Substitutions at the interface of a minibinder and a glyoxalase-family enzyme

The site in question mixes two kinds of chemistry. Nonpolar side chains on its strands and a neighboring helix lie beside histidine, glutamine and lysine, so a binder faces the problem of covering greasy surface while accommodating polar groups that are costly to pull out of water. The target is a catechol 2,3-dioxygenase-like lactoylglutathione lyase family enzyme from Ktedonobacterales, and the binder is a helical miniprotein of 71 residues. All structures and outcomes here are computed, and none has been confirmed by experiment.

Target sequence: MSCALSTPLSCPHLRFLEDTMQLNHLNLCVSNVPEACSFFQRCFDLHLLQQHKKALAVLSDEHCFTLVLMNPQALQQEMRPYPDGFHIGFLLDTPEQVEQTYQRLVAEGVQFLHEPRKIRKSYGFYFTALDDILFEVSCPLSLQATAPQESA

Starting binder: PSEVLKRVKGLRPLFLLVAKQIVAIEVQEAGDEEFAKKNYLDYTDEDVAEILEKYVSPEEIEEIFAGDERV

A model of the two together, with the target as the first chain:
Amino acid sequence: MSCALSTPLSCPHLRFLEDTMQLNHLNLCVSNVPEACSFFQRCFDLHLLQQHKKALAVLSDEHCFTLVLMNPQALQQEMRPYPDGFHIGFLLDTPEQVEQTYQRLVAEGVQFLHEPRKIRKSYGFYFTALDDILFEVSCPLSLQATAPQESA
Amino acid sequence: PSEVLKRVKGLRPLFLLVAKQIVAIEVQEAGDEEFAKKNYLDYTDEDVAEILEKYVSPEEIEEIFAGDERV
């Protein structure tokens, strides 16, 4: 019964973790779908799954999160300004990856508030792009190890 | 049931929603007042297939279904 499934050395994956809720997609309204699609592919390595004319594109990251880009004007809806505070964050593993992403965005002509810097327990930066959407790119600095120890 | 309808019925939920958005865009571009009266979230599989067959080229239809297969 149980020895093979419960052996501590193989650290069996708990089945309850597979039942947790997952945020797995977002429909993001943009006024220029081809531009946004190119931006996410070039700057953040999302890959294109599907596109429809200039009105809609479907992208995915390496974690099976799906980003749908749609121009609401294609459905006779208004494209409204994003309110202050709306933002999208990309979490990276290391400061080197953050710096590489920063340099990639510099090459794309993106305007920044500041260079990457330490902010509390993170290293990162902010910028705006597309329809004045605020973006955050950061990585954790494992100083406090406030997350439970991975071996726990 | 048509070949398109069978494929619509096979779409995973996320890609069915995307297909509904796509056909709603086609309905607007075509000026199809009857389908435009209906909220696209309420389109049935039959509605989606009919709009695809009516307004979308076979090549574009294949691209719509290929998106689900790529994930």

In the starting model, binder helix 2 lays L14, V18, Q21, I22 and I25 across the target's strands, with E26 and E29 near target K53. Binder Q28 and the loop residue Y40 meet target L75, while R70 in helix 5 and the terminal V71 reach target L49. Each mutant is made from the current lead and compared with it, beginning with this design.

The first mutant combines I25M and E29D in helix 2. Binder I25 rests against target A55, L56, A74 and L75, and E29 forms a salt bridge with target K53. The pair is predicted to be harmless, without improving on the lead. Methionine keeps those neighbors and adds target M70, and the shorter aspartate still reaches the lysine, so much the same chemistry seems to survive.

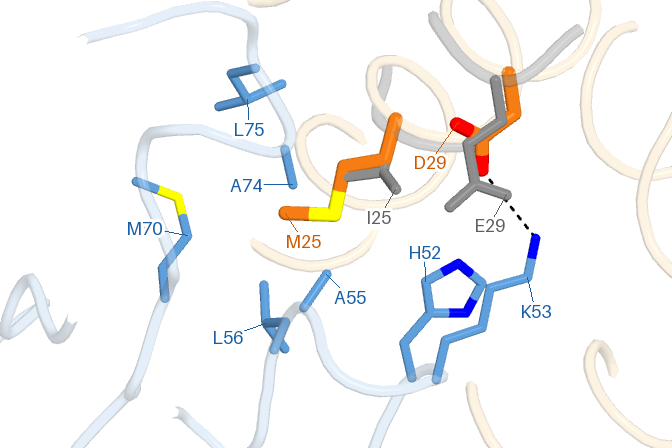
Binder I25M and E29D near target K53, A55, L56, M70, A74 and L75, with old side chains gray, new ones orange and target residues blue. The close-ups each come from a single predicted structure, whose polar contacts are dashed; the text goes by what most predictions agree on, which may be fewer bonds.

At the binder's C-terminal end, G67F replaces a helix 5 glycine that grazes target L49 and Q50, and V71S replaces the valine lying on target L49. Predicted affinity is essentially unchanged, and neither is kept. The phenylalanine covers target L49 and Q50, but the serine leaves L49 and binder R70 loses its hydrogen bond there, so gains and losses may cancel.

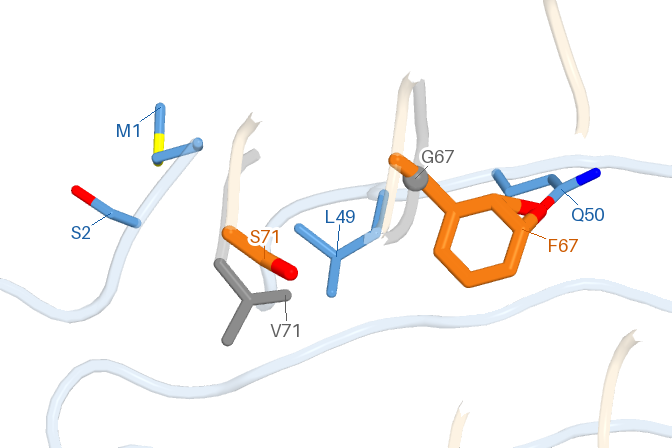
Binder G67F and V71S with target M1, S2, L49 and Q50.

E26A removes a helix 2 carboxylate that hydrogen bonds to target H52 and pairs with target K53, while V71Y enlarges the terminal residue on target L49. This mutant comes out level in the prediction and is set aside. Alanine makes no lasting contact, whereas tyrosine lies against target L49 and C64 and hydrogen bonds to the C64 backbone. Either the glutamate is dispensable here or the tyrosine compensates.

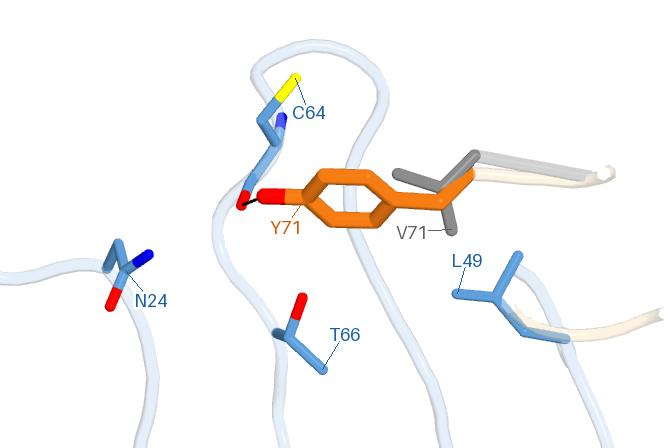
Binder V71Y with target N24, L49, C64 and T66.

L14T, V18M and Q21Y alter successive turns of helix 2, where L14 touches target H25 and T66, V18 touches target V58, and Q21 touches target L56 and M70. Together they are predicted to destabilize the complex severely, and the lead stands. The binder can no longer be placed reliably, so contacts offer no explanation, though larger side chains may crowd the helix off the strands.

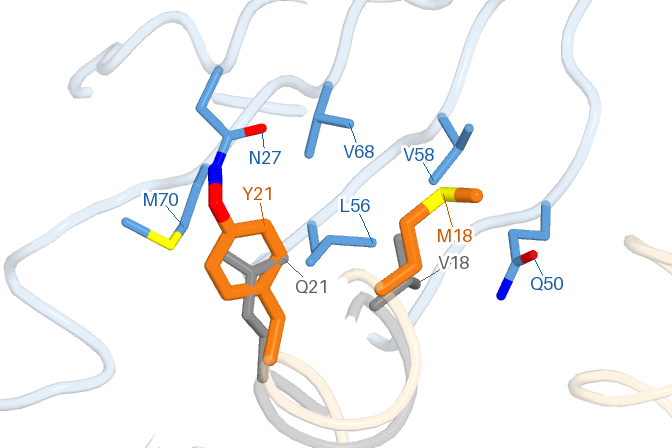
Binder Q21Y and V18M with target N27, Q50, L56, V58, V68 and M70.

Farther along that helix come I22H, Q28W and E29W. Binder I22 sits on target H52 and L56, Q28 on target L75 and Q76, and E29 pairs with target K53. Predicted affinity decreases sharply, and the mutant is dropped. Again the model finds no trustworthy arrangement. Bulky indoles, a lost charge and a polar ring in place of isoleucine are all plausible causes.

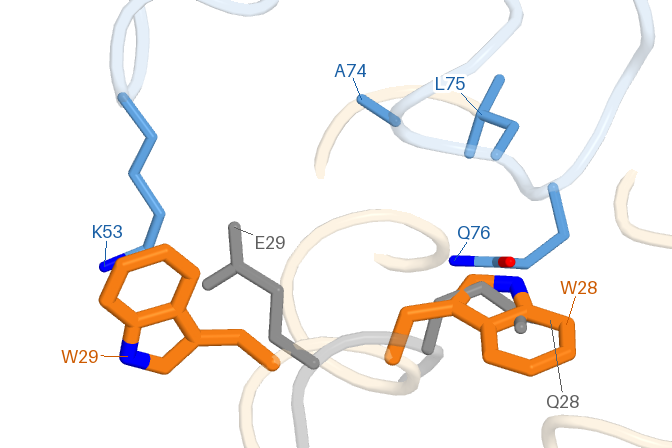
Binder Q28W and E29W with target K53, A74, L75 and Q76.

F15A trims a helix 2 ring that only brushes target L49 and Q50, and I22L reshapes the side chain on target H52 and L56. The combination is predicted to be harmless, and the lead stays. Alanine has no stable partner and leucine retains target H52, which suggests that the ring contributes little and that position 22 accepts another aliphatic shape.

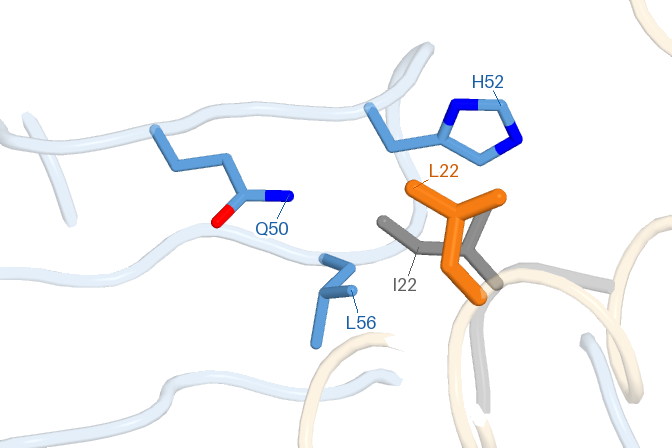
Binder I22L with target Q50, H52 and L56.

Next, L14I changes the leucine on target H25 and T66, and R70G removes the arginine that lies on target L49 and hydrogen bonds to its backbone. Predicted affinity holds steady, and neither is carried forward. Isoleucine keeps only target H25, and binder positions 70 and 71 both let go of target L49. The tail's grip therefore appears to matter little.

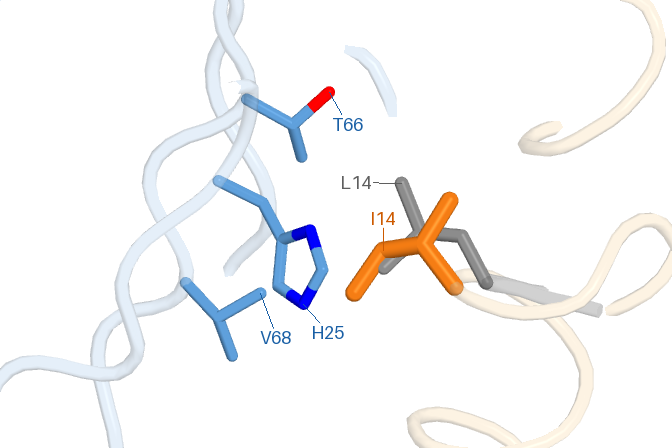
Binder L14I with target H25, T66 and V68.

F15M and E29L replace the ring skimming target L49 and Q50 and the glutamate paired with target K53. The mutant comes out neither ahead nor behind in the prediction, leaving the lead as it is. Methionine only grazes target Q50. Leucine lies against target K53, and binder E60 in helix 5 picks up a salt bridge to that lysine, perhaps standing in for the lost one.

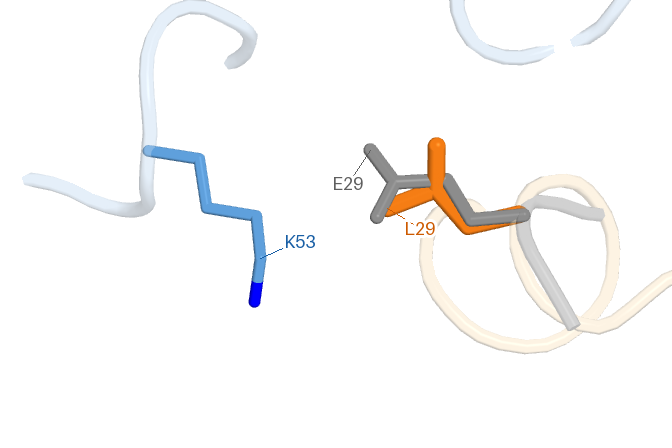
Binder E29L with target K53.

Q21M, Q28H and D68L span both helices. Binder Q21 lies on target L56 and M70, Q28 lies on target L75 and Q76, and D68 has no regular partner. Predicted affinity increases greatly, and this mutant becomes the current lead. Methionine keeps the glutamine's neighbors and also reaches target V68, while histidine stays on target L75 and Q76. Leucine settles against target Q50, which gains a hydrogen bond from the backbone of binder I64. A flexible thioether probably suits the nonpolar strand surface better than an amide, but the credit cannot be divided among the substitutions.

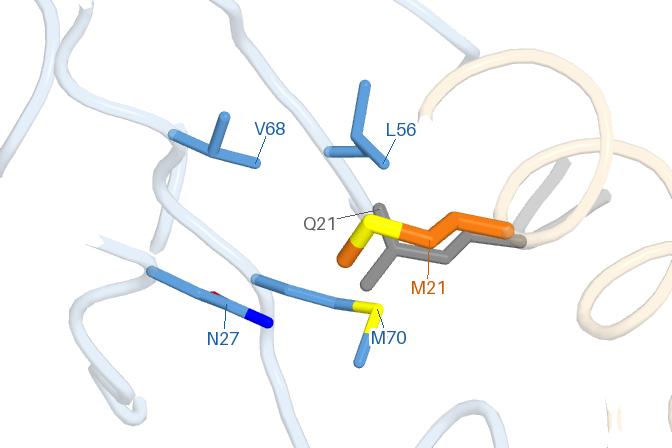
Binder Q21M with target N27, L56, V68 and M70.

M21Q and H28Q restore the glutamines, replacing the methionine on target L56, V68 and M70 and the histidine on target L75 and Q76, while N39S changes a loop residue without target contacts. This mutant comes out behind in the prediction and is discarded. Position 21 loses target V68 and position 28 loses target Q76. Serine remains uninvolved, so one or both reversions are the likelier cause.

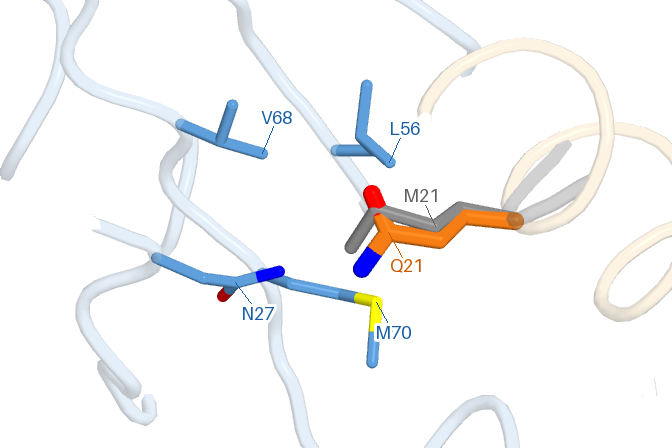
Binder M21Q with target N27, L56, V68 and M70.

In helix 5, A66K changes a residue with no consistent target contact, and G67S changes the glycine beside target L49 and Q50. The pair is predicted to be harmless and is not adopted. Serine hydrogen bonds to the backbone of target L49 and touches target Q50, while lysine finds no partner. The new bond may do little more than replace one to water.

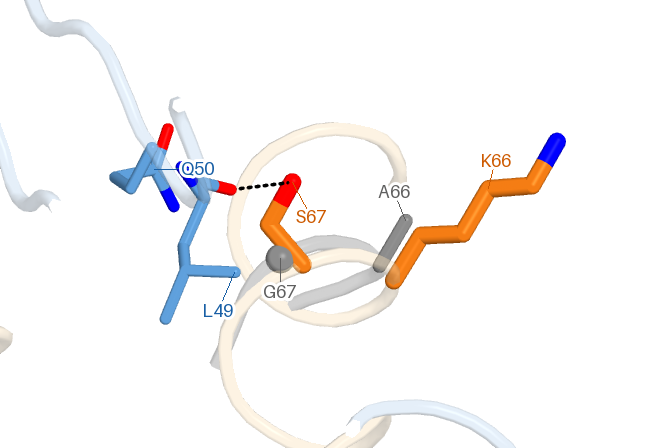
Binder G67S and A66K with target L49 and Q50, the old binder superimposed on the new pose.

H28Q now accompanies A66K, replacing the histidine on target L75 and Q76 and the same noncontacting alanine. These substitutions are predicted to be harmful, so the lead is retained. Glutamine holds only target L75, and binder M21 slips off target V68. Since the lysine still touches nothing and is tolerated alongside G67S, suspicion falls on H28Q in this background, possibly through a shift of helix 2.

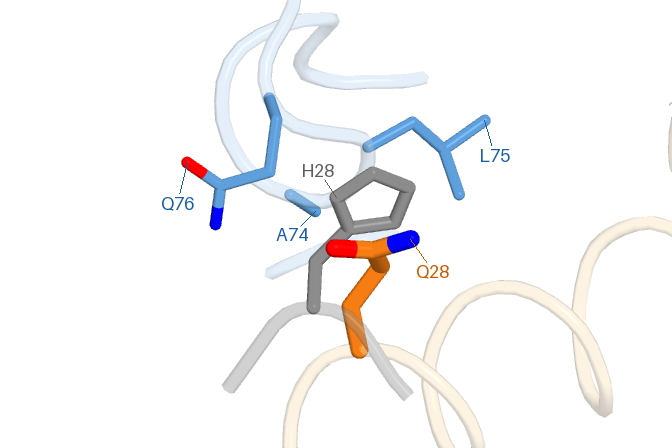
Binder H28Q with target A74, L75 and Q76.

K38R alters a loop residue with no target partner, and E60I replaces a helix 5 glutamate at the fringe of target H52 and K53. The pair is predicted to stabilize the complex, and both enter the current lead. Neither new side chain makes a persistent contact with the target, so the contacts leave this gain unexplained.

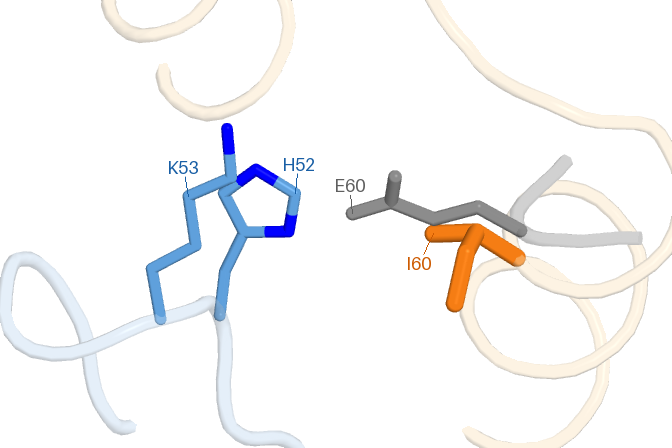
Binder E60I with target H52 and K53.

E29V and E63N remove two acids, the first paired with target K53 and the second, in helix 5, glancing off target Q50. The mutant comes out far behind in the prediction and is not kept. Valine scarcely reaches the lysine. Although binder N63 makes a backbone hydrogen bond to target Q50, binder M21 loses target V68 and binder H28 loses a hydrogen bond to target Q76. Unlike the E29L mutant, this one has no E60 to take over the salt bridge, which may explain the difference, as may valine's poor fit to a helix.

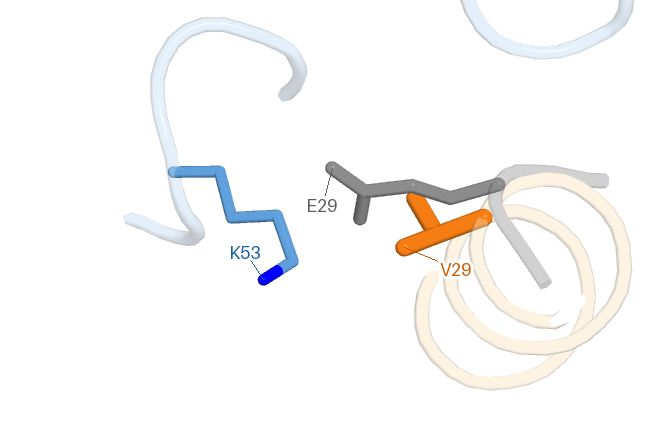
Binder E29V with target K53.

E26S shortens the glutamate engaging target H52 and K53, and Y40T removes the loop's aromatic ring from target L75. The result is predicted to be very harmful, and the lead is unchanged. Neither replacement holds on to the target, and binder M21, I25 and H28 also lose interactions. The earlier tolerance of E26A could implicate the tyrosine, but that mutant also has E60 and V71Y, so either loss may matter here.

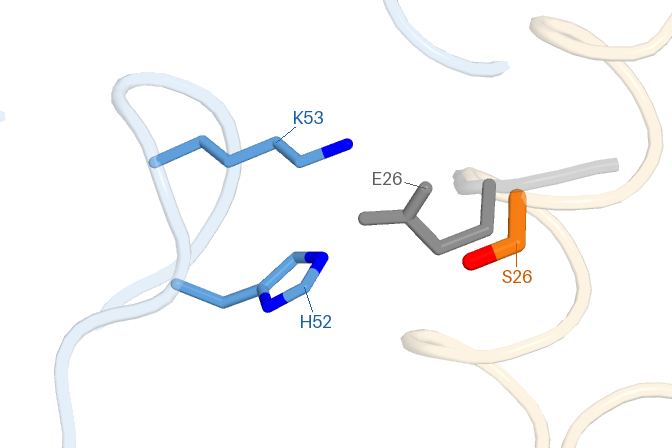
Binder E26S with target H52 and K53.

L14Y puts a ring where leucine meets target H25 and T66, and L68I moves the branch point of the side chain on target Q50. Predicted affinity decreases steeply, and both are dropped. Tyrosine keeps the same neighbors, but binder V18 leaves target V58 and binder I25 leaves target M70, as though the ring props up helix 2. The backbone hydrogen bond to target Q50 also passes from binder I64 to I68, so either helix could be responsible.

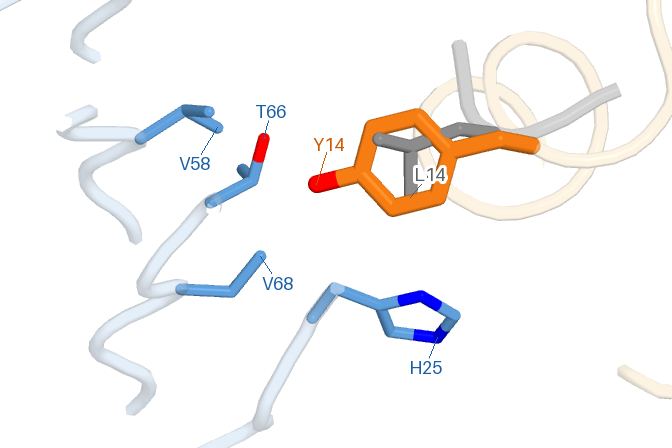
Binder L14Y with target H25, V58, T66 and V68.

F15Q replaces the ring that grazes target L49, and H28Q replaces the histidine that lies on target L75 and Q76 and hydrogen bonds to the latter. This pair is predicted to be helpful and becomes the current lead. Binder Q15 has no settled contact and Q28 keeps only target L75. Binder I22 regains target L56 as binder I25 loses it, and binder L68 leaves target Q50. These contacts do not explain the gain. Because the other mutants containing H28Q fall behind, F15Q is the likelier contributor, perhaps by making a poorly buried position polar.

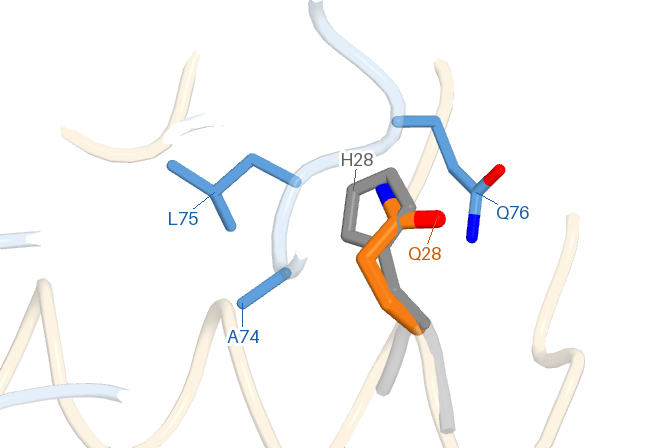
Binder H28Q with target A74, L75 and Q76.

That mutant is the best design overall. It carries F15Q, Q21M, K38R, E60I and D68L, has a confidently modelled interface, and comes out far ahead of the start in the prediction.

Final binder: PSEVLKRVKGLRPLQLLVAKMIVAIEVQEAGDEEFAKRNYLDYTDEDVAEILEKYVSPEIIEEIFAGLERV

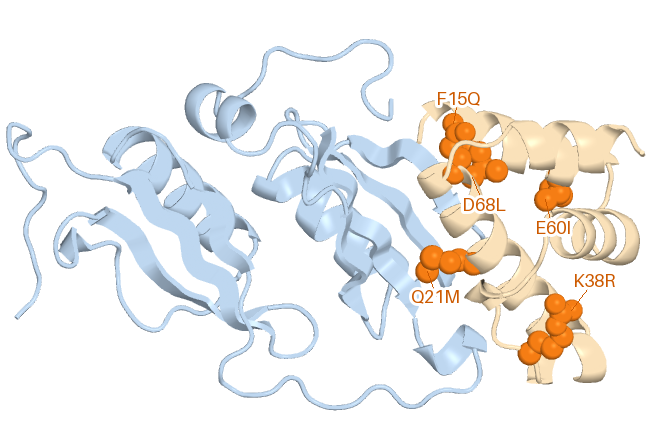
The final complex, with the target pale blue, the binder pale orange and side chains that differ from the start as orange spheres.

Against this target, the predictions favor a helix with a stripe of medium-sized nonpolar side chains: binder L14 and L17 on target H25, V18 on target V58, M21 on target L56, V68 and M70, and I22 and I25 around target H52. The reach of binder M21 to target V68 accompanies the largest gain and disappears in several mutants that fall behind, although no mutant tests it alone. Beside that stripe, the predictions favor acids at binder positions 26 and 29 facing target K53, with Y40 and a glutamine or histidine at 28 covering target L75. Helix 5 adds a backbone hydrogen bond from binder I64 to target Q50, seen with leucine at 68, while position 15 can be polar and positions 67, 70 and 71 are permissive.

The predictions disfavor combinations that put large aromatics at binder positions 14, 21, 28 or 29, that shrink Y40 together with E26, or that strip another acid from around target K53 once binder E60 is gone. Each of these cautions rests on substitutions made together, so it applies most firmly to the combinations tried.